# Designing an antibody against the YdaS antitoxin

How can an antibody grip a surface where long, charged side chains lie among hydrophobic ones, and where a glycine-rich loop offers mostly backbone? Each polar group buried there gives up water and needs a partner in return. This is the problem posed by our site on YdaS, the antitoxin of the gammaproteobacterial YdaST toxin-antitoxin system.

Target sequence: MNIYQQLVKHFNSQLATAAALNVDQSTVSGWVRGKHGMSAITAIKAERLTGGAFKATQLCSELSELASAEMNFTQKQAK

Starting antibody Fv: VH: QVQLKESGPGLVAPSQSLSITCTVSGFSFTNTVDNWVRQPPGKGLEWLGMIRSDGDTRYNSALKSRLSISKDNSKSQVFLKMNSLHTDDTARYYCARMQRAGMLYWGQGTTLTVSS VL: DIQMTQSPASLSASVGETVTITCRASGNIENFLAWYQQKQGKSPQLLVYYASNLEDGVPSRFSGSGSGTQYSLKINSLQPEDFGSYYCQHDYDYGSTFGGGTKLEIK

Here is the predicted structure of the unmutated complex.
């Protein structure tokens, strides 16, 4: 079960997830099916609306890649 | 669906330590936030702290020097430890699982009495 | 730390009346506020999350409102089963604080 299927289960349905995140149900379906990724803004909202159960870096690959890049940069600077 | 049950010692002397276990059963989530909340007799709710599924913790700042929250995912258990008990720690202790930005699932609570 | 001031501390009302309970936060909590009902001897139950969203199974006579630092729980057409204690709770900063509670008694 991918992370978006878990998120949908957390809200009980694709419709409920869409309502909570203020997106169309087709957008949620697209996440679940791998048609497109979740935006950073929506991922941050989802993290907050789940009380932190889902991290934005789990939901948005762009945020995950940015967090990894910042960690590598910080380790380089700390030498 | 999701059910939580607290178990603890019931009666403890002052200055000793408390350990309470929350056992989670029913529908399983992989991404969770579990909270500890207490309520002294006749008083309101007091948040103690929380633990995320990845082990990250947060504590009530007034109590954090005495609190430790941990978990065992293999047993579906969450633990509260509180050191240096006072009679003021007498309360009903709850575990609660957060859902949609709120604590949707609560255990029935377990009573701790701190008395000499 | 964000402090929650809940009022009134106690409230008496008759069946059929409308009551309002308020919570004020010491700083902006951006709607990350929940309301709970607790009946005597029972565990708390979630009524409202994210300031205004009713949890499934909560009667529509309950409503939450507010933004920023001021939030309210309204109960229309009060029923005998509504008496008990009510608490607000924020989780804005991944720490949490409950309001002091409101004891609602039926006349």

All structures and binding outcomes here are computed rather than measured. Antibody residues are marked HC (heavy chain) or LC (light chain) and numbered sequentially along each chain; unmarked residues belong to the target. Each variant is built on and compared with the baseline, the best design so far.

At the start, CDR-H1 lies against Gln6, Lys9, Ala53 and Phe54, and CDR-H2 faces Gly52 and Lys55. CDR-H3 reaches His10, Phe11, Leu49 and Gly51, while the light chain covers Arg48 and Leu49.

## Variant 1

Is LC Asp93Pro beneficial, detrimental or neutral?

Prediction: Beneficial, and this becomes the baseline.

In CDR-L3, the aspartate has no stable contact, whereas proline rests against Arg48. The ring may stiffen the loop while offering a surface for arginine's hydrocarbon stem. Elsewhere, HC Asp56 gains a salt bridge to Lys55, and CDR-H3 loses some contact with His10.

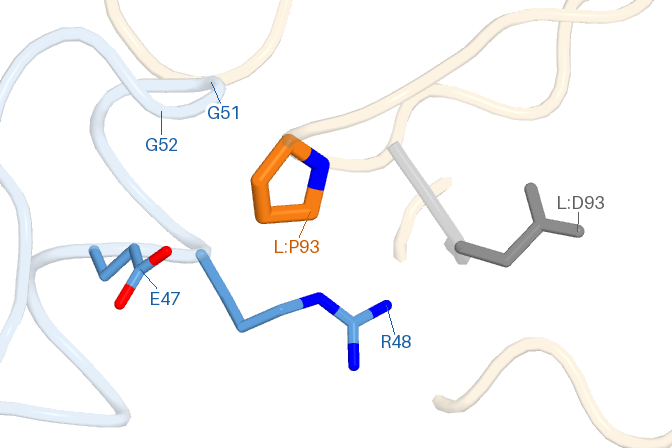
LC Asp93Pro near Glu47, Arg48, Gly51 and Gly52, with the old binder laid onto the new pose; the old side chain is gray, the new one orange and target residues blue. Dashes in these pictures mark polar contacts in a single prediction; some don't hold up in repeat predictions, and the text doesn't count them.

## Variant 2

Should I expect HC Thr30Val with HC Val33Met to boost binding?

Prediction: No, expect a steep decline. The baseline stays.

In CDR-H1, HC Thr30 only grazes Gln6, while HC Val33 sits against Gly52 and Ala53. The variant has no reliable modelled pose. Methionine may be too long for a position so near the target's backbone, but the substitutions are not tested separately here.

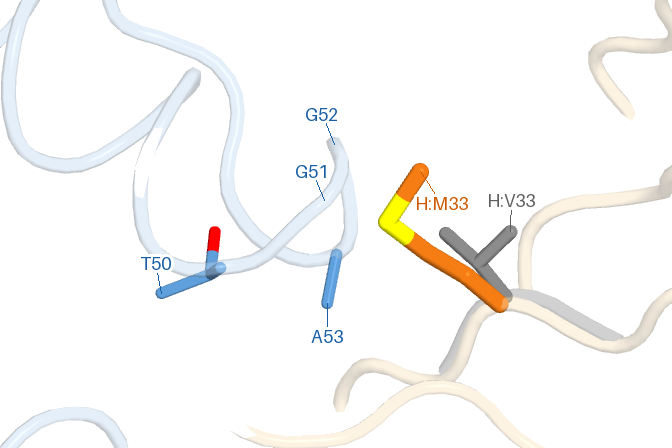
HC Val33Met beside Gly52 and Ala53, with the variant laid onto the earlier design's pose.

## Variant 3

What happens to binding if I introduce HC Met98Ile?

Prediction: Binding stays about the same, and the baseline is unchanged.

Both side chains lie against Gly51 from CDR-H3. This spot seems to accept either a flexible or a branched hydrophobic group.

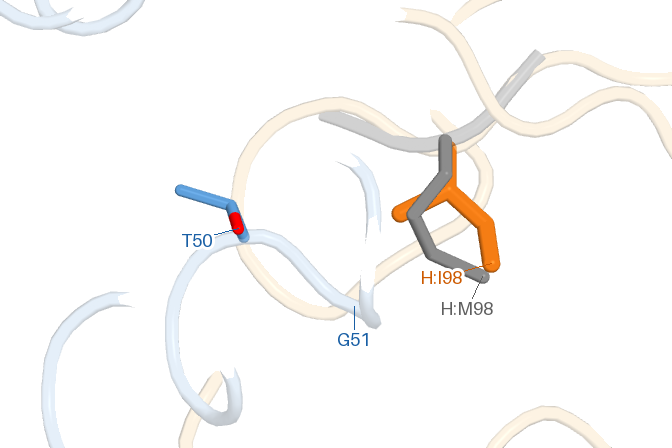
HC Met98Ile with Thr50 and Gly51.

## Variant 4

Which label fits HC Asn31Phe, HC Arg58Tyr, LC Glu55Leu and LC Asp91Arg together: beneficial, detrimental or neutral?

Prediction: Beneficial. All four enter the baseline.

HC Asn31 hydrogen-bonds to Gln6 and Gln58 and touches Phe54. Phenylalanine gives up those bonds but spreads across Ile3, Gln6, Ala53 and Phe54, a largely nonpolar patch suited to a ring. LC Arg91 just reaches Gly51, while HC 58 and LC 55 have no stable contact before or after. HC Ala101 loses its backbone bond to Leu49. The new packing is a plausible cause of the gain, though no substitution is isolated.

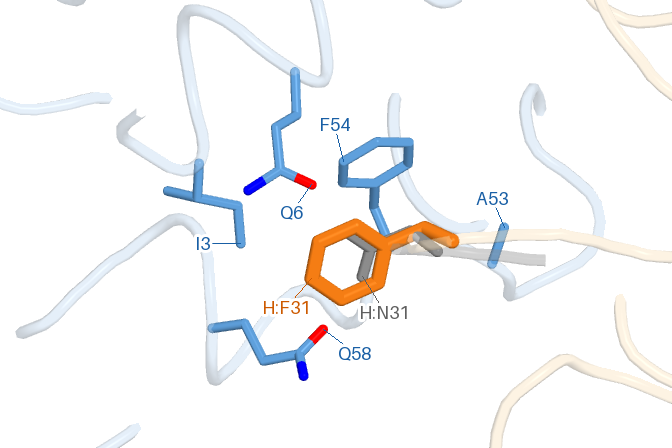
HC Asn31Phe among Ile3, Gln6, Ala53, Phe54 and Gln58.

## Variant 5

Should I expect a boost from HC Arg52Leu, HC Gln99Met, LC Phe32Met and LC Tyr50Phe?

Prediction: No, expect little change. The baseline stays.

HC Leu52 keeps arginine's contact with Gly52, dropping both a hydrogen bond to the Gly51 backbone and a positive charge near Lys55. HC Met99 still touches His10 but cannot replace glutamine's bond to the Lys9 backbone. LC Met32 still covers Arg48 and Leu49, and LC Phe50 keeps Leu49 but loses Lys45. Retained packing and a new bond from LC Tyr94 to Glu47 may offset the losses.

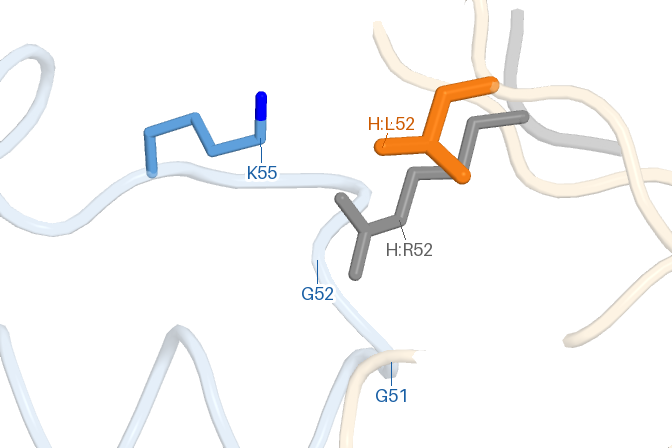
HC Arg52Leu with Gly51, Gly52 and Lys55.

## Variant 6

I'm planning to introduce HC Arg52Phe. What happens to binding?

Prediction: Binding decreases sharply, so the baseline stays.

Arginine reaches from CDR-H2 to the backbone of the glycine loop; with phenylalanine, no dependable pose emerges. Since leucine is tolerated in variant 5, the lost hydrogen bond is probably not the whole explanation. A broad, rigid ring may fit poorly here.

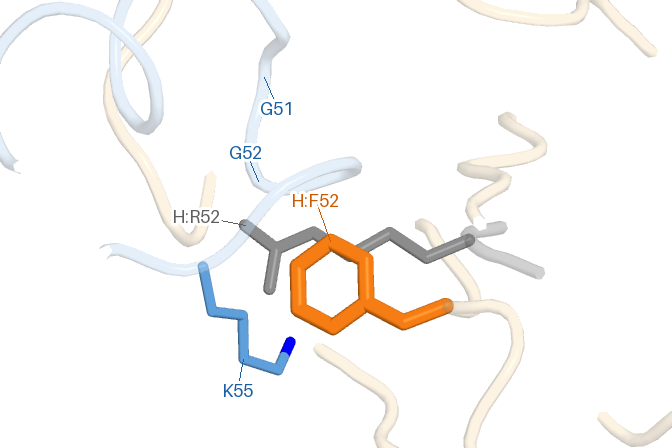
HC Arg52Phe with Gly51, Gly52 and Lys55.

## Variant 7

Are HC Ser28Thr and LC Tyr92Phe together beneficial, detrimental or neutral?

Prediction: Detrimental. Neither is carried forward.

HC 28, in CDR-H1, has no stable contact as serine or threonine. LC Tyr92 has none in this baseline either, and phenylalanine only brushes Arg48. The contacts do not explain the decline.

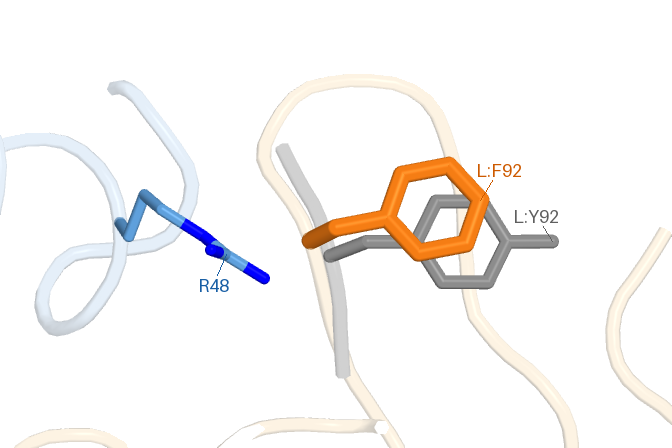
LC Tyr92Phe with Arg48.

## Variant 8

Should I expect HC Phe29Glu, HC Val33Asn, HC Gln99His and LC Phe32Arg to boost binding?

Prediction: No, expect a large decline. The baseline stays.

Polar or charged groups replace the packing of HC Phe29 on Lys9, HC Val33 on Gly51 and Ala53, and LC Phe32 on Arg48 and Leu49. Histidine replaces the glutamine bonded to the Lys9 backbone. The variant cannot be placed with confidence. Lost hydrophobic packing and repulsion between LC Arg32 and Arg48 are both possible causes.

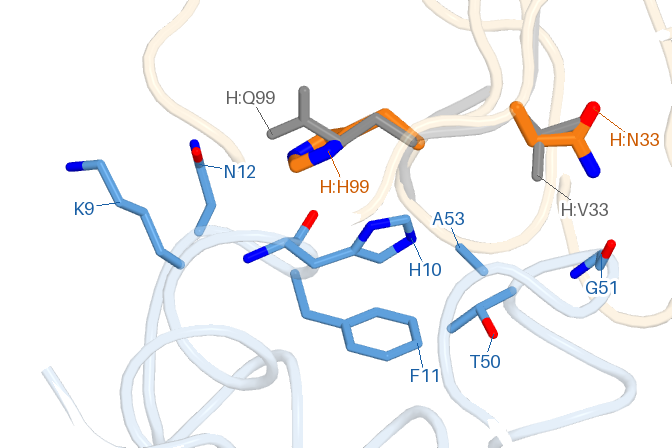
HC Gln99His and HC Val33Asn near Lys9, His10, Gly51 and Ala53, with the variant laid onto the earlier design's pose.

## Variant 9

What happens to binding if I introduce HC Gln99Glu?

Prediction: Binding falls steeply, and the baseline stays.

Glutamine touches His10 and can donate a hydrogen bond to the Lys9 backbone carbonyl. Glutamate has nearly the same shape but cannot donate, and the variant finds no reliable pose. Methionine also lacks a donor yet is tolerated in variant 5, so the likelier problem is a negative charge beside the backbone oxygen.

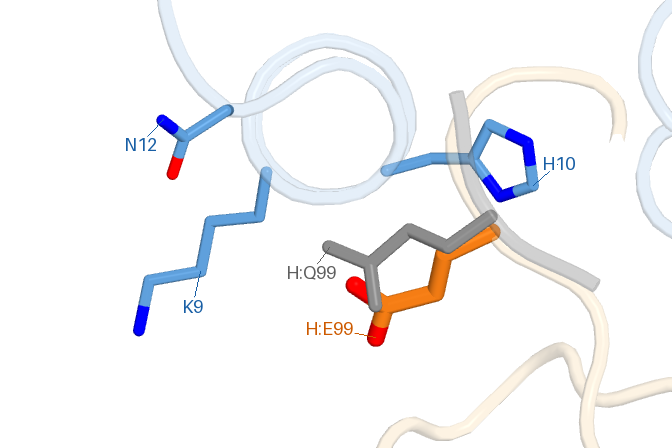
HC Gln99Glu with Lys9, His10 and Asn12.

## Variant 10

Is HC Phe27Leu beneficial, detrimental or neutral?

Prediction: Neutral. The baseline keeps phenylalanine.

The ring lies against Lys9, whereas leucine makes no lasting contact. This packing appears dispensable, perhaps because HC Phe29 also covers that lysine.

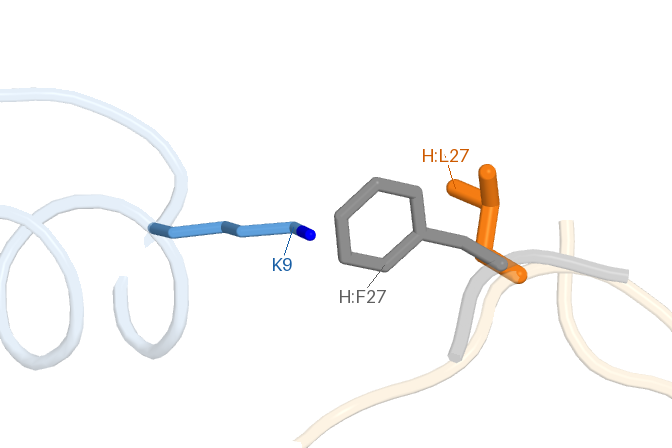
HC Phe27Leu with Lys9.

## Variant 11

Should I expect LC Phe32Asp to boost binding?

Prediction: No, expect a decline. The baseline stays.

Aspartate forms a salt bridge with Arg48 but gives up this CDR-L1 position's packing on Arg48 and Leu49, and several heavy-chain contacts shift. An exposed ion pair competes with water and apparently cannot repay the lost hydrophobic cover.

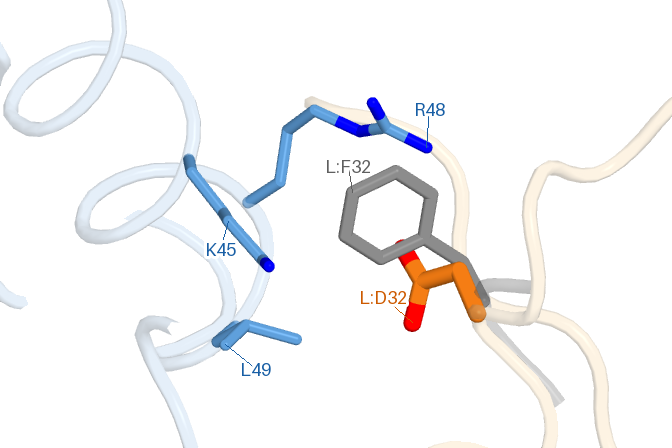
LC Phe32Asp with Lys45, Arg48 and Leu49.

## Variant 12

I'm planning HC Arg52Ala, HC Arg100Pro, LC Phe32Tyr and LC Leu55Ala. What happens to binding?

Prediction: Binding decreases. None is carried forward.

HC Ala52 loses the bond to Gly51 and only skims Gly52 and Lys55. HC Arg100 bonds to His10 and the Phe11 backbone and packs against Phe11 and Asn12. Proline, which has no backbone NH, keeps some bonding to His10 and rests on His10 and Phe11. LC Tyr32 preserves the ring's contacts, and LC 55 still has none. The two lost arginines are plausible causes, but neither is isolated.

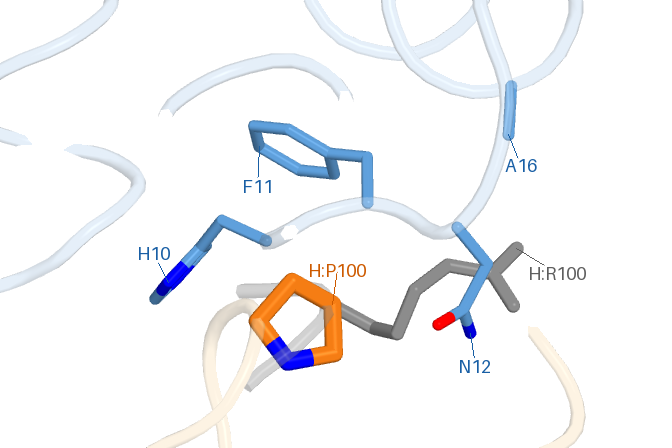
HC Arg100Pro with His10, Phe11, Asn12 and Ala16.

## Variant 13

Which label fits HC Phe31Val: beneficial, detrimental or neutral?

Prediction: Detrimental. Phenylalanine stays in the baseline.

Valine still touches Ala53 and Phe54 but no longer reaches Ile3 or Gln6. This single substitution suggests that hydrophobicity alone is not enough: the side chain needs to span from the loop to the N-terminal helix.

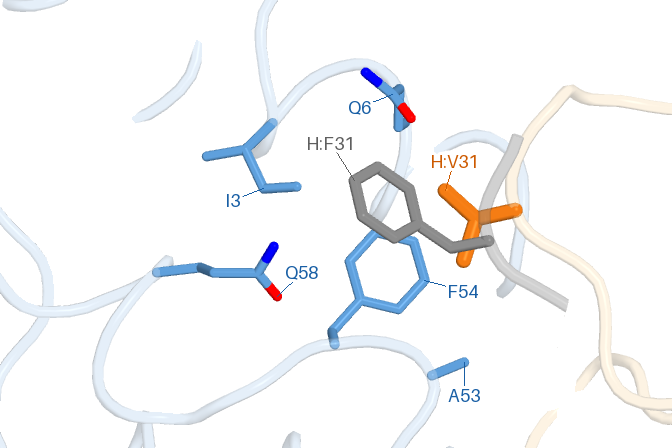
HC Phe31Val among Ile3, Gln6, Ala53, Phe54 and Gln58.

## Variant 14

Should I expect HC Thr57Ala with HC Met98Ile to boost binding?

Prediction: Yes, a boost is likely. Both enter the baseline.

HC 57, in CDR-H2, has no stable contact either way. HC Ile98 keeps methionine's contact with Thr50 but loses Gly51, so the contacts do not account for the gain. Isoleucine alone is neutral on an earlier baseline, which leaves open whether the alanine, the pairing or the changed background matters.

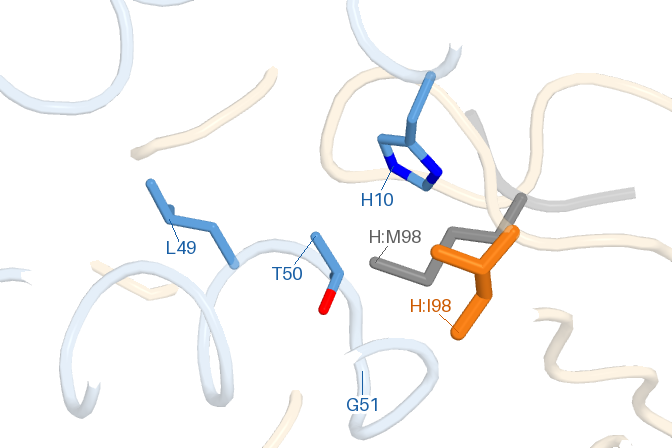
HC Met98Ile with His10, Leu49, Thr50 and Gly51.

## Variant 15

What happens to binding if I introduce HC Ser28Thr alone?

Prediction: Binding decreases, and the baseline stays.

Neither residue holds a contact with the target. Elsewhere, Gly52 loses HC Arg52 and gains LC Tyr94 as a packing partner. The added methyl group might alter the shape of CDR-H1, but the contacts give no clear reason.

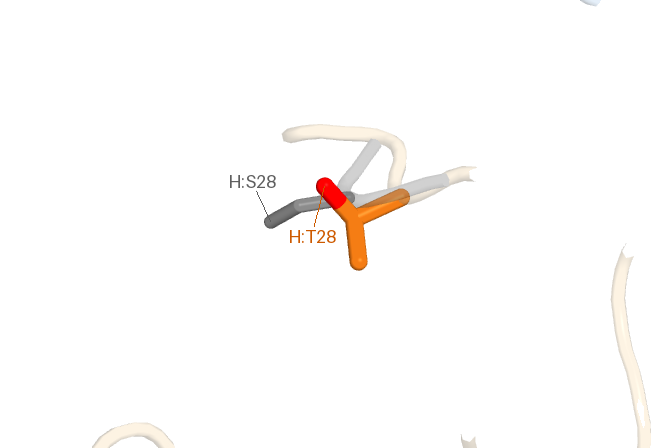
HC Ser28Thr, with no target residue close enough to be drawn.

## Variant 16

Are HC Ser28Thr, HC Thr30Val, HC Gly102Ala and HC Leu104Ala together beneficial, detrimental or neutral?

Prediction: Beneficial. All four enter the baseline.

HC Thr28 now bonds to Lys9 through its own backbone, and HC Val30 trades threonine's hydrogen bond to Gln6 for packing. The CDR-H3 positions have no stable contacts before or after. HC Arg52 gains bonds to Gln58 and the Ala53 backbone, and HC Arg100 to the Phe11 backbone, while some packing on His10, Thr50 and Gly52 is lost.

The loops may be settling differently as a group. Both CDR-H1 substitutions appear in earlier variants that fare worse, so their value seems to depend on context.

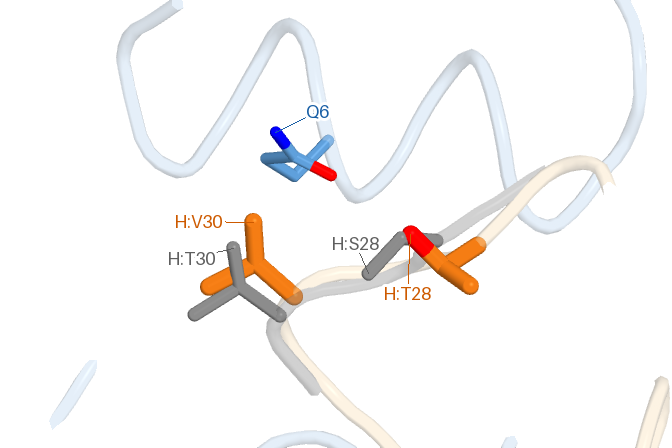
HC Thr30Val and HC Ser28Thr, with Gln6.

## Variant 17

Should I expect HC Gln99Asn with LC Tyr94Ser to boost binding?

Prediction: No, expect about the same binding. The baseline stays.

HC Gln99 now only grazes His10, whereas asparagine bonds to its backbone. Serine loses the CDR-L3 tyrosine's bond to Glu47 and its packing on Glu47 and Gly52. HC Asp54 gains a salt bridge to Lys55, and HC Arg100 loses its bond to Phe11. Gains and losses may cancel.

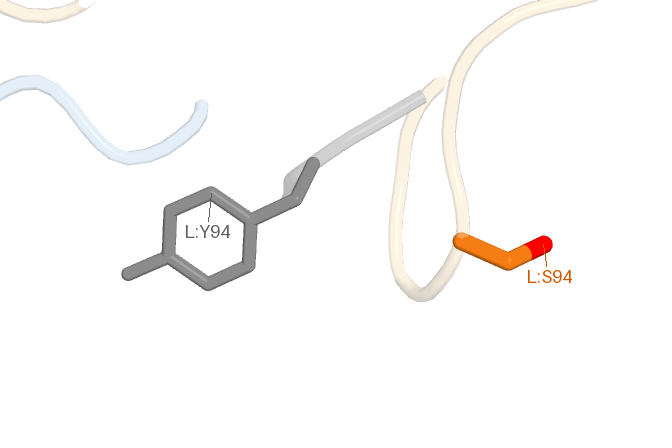
LC Tyr94Ser, with the old binder laid onto the new pose and no target residue close enough to be drawn.

## Variant 18

I'm planning HC Asp56Asn with HC Arg100Tyr. What happens to binding?

Prediction: Binding decreases sharply, and the baseline stays.

Neutral asparagine loses the salt bridge and only brushes Lys55. HC Tyr100 keeps the backbone bond to His10 and the packing on Phe11, but bonds to Asn12 instead of the Phe11 backbone. HC Arg52 also loses its bonds to Ala53 and Gln58. Disruption of this polar network probably matters, although the substitutions' shares cannot be separated.

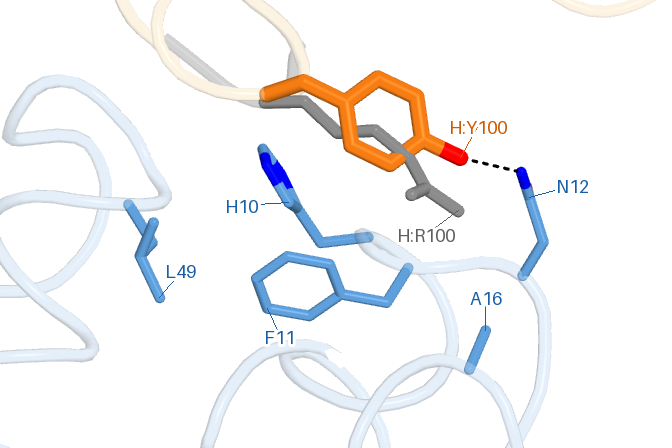
HC Arg100Tyr with His10, Phe11, Asn12, Ala16 and Leu49.

## What this target wants from a binder

The best design is variant 16, which also carries the substitutions from variants 1, 4 and 14. It has a confident modelled interface and is predicted to bind far better than the starting antibody.

Final sequence: VH: QVQLKESGPGLVAPSQSLSITCTVSGFTFVFTVDNWVRQPPGKGLEWLGMIRSDGDAYYNSALKSRLSISKDNSKSQVFLKMNSLHTDDTARYYCARIQRAAMAYWGQGTTLTVSS VL: DIQMTQSPASLSASVGETVTITCRASGNIENFLAWYQQKQGKSPQLLVYYASNLLDGVPSRFSGSGSGTQYSLKINSLQPEDFGSYYCQHRYPYGSTFGGGTKLEIK

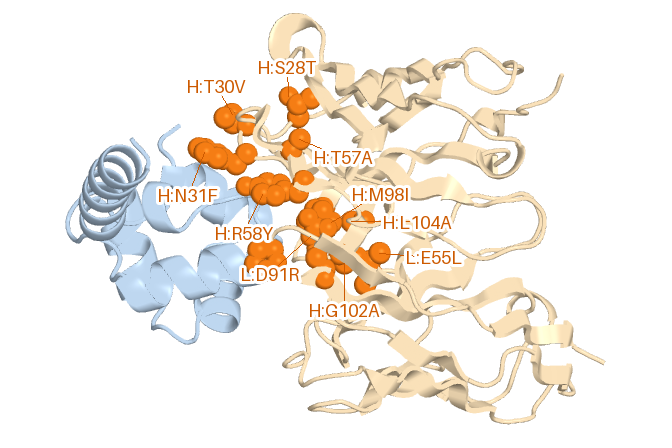
The final complex, with the target pale blue, the binder pale orange and side chains that differ from the start as orange spheres.

The predictions favor hydrophobic cover at two places. One is the patch around Ile3, Gln6 and Phe54, which a large ring at HC 31 spans. The other is Arg48 and Leu49, met by phenylalanine at LC 32 and proline at LC 93, with LC Tyr50 alongside. Compact valine at HC 33 appears to suit Gly52 and Ala53, though it is only ever replaced in combinations.

Polar contacts complete the modelled interface. HC Arg52 and LC Arg91 bond to the backbone from Gly51 to Ala53, HC Arg100 holds His10 and Phe11, and HC Asp56 pairs with Lys55. The predictions favor keeping HC Arg100 and HC Asp56, again on evidence from combined substitutions. HC 27 and HC 98 tolerate the hydrophobic alternatives tried, and HC 99 accepts several uncharged residues.

The predictions disfavor glutamate at HC 99, phenylalanine at HC 52, a small side chain such as valine at HC 31, and trading the packing at LC 32 for a salt bridge. A nearby positive charge on the target is not reason enough to add an acid: what a side chain covers, and which backbone atoms it faces, seem to matter as much.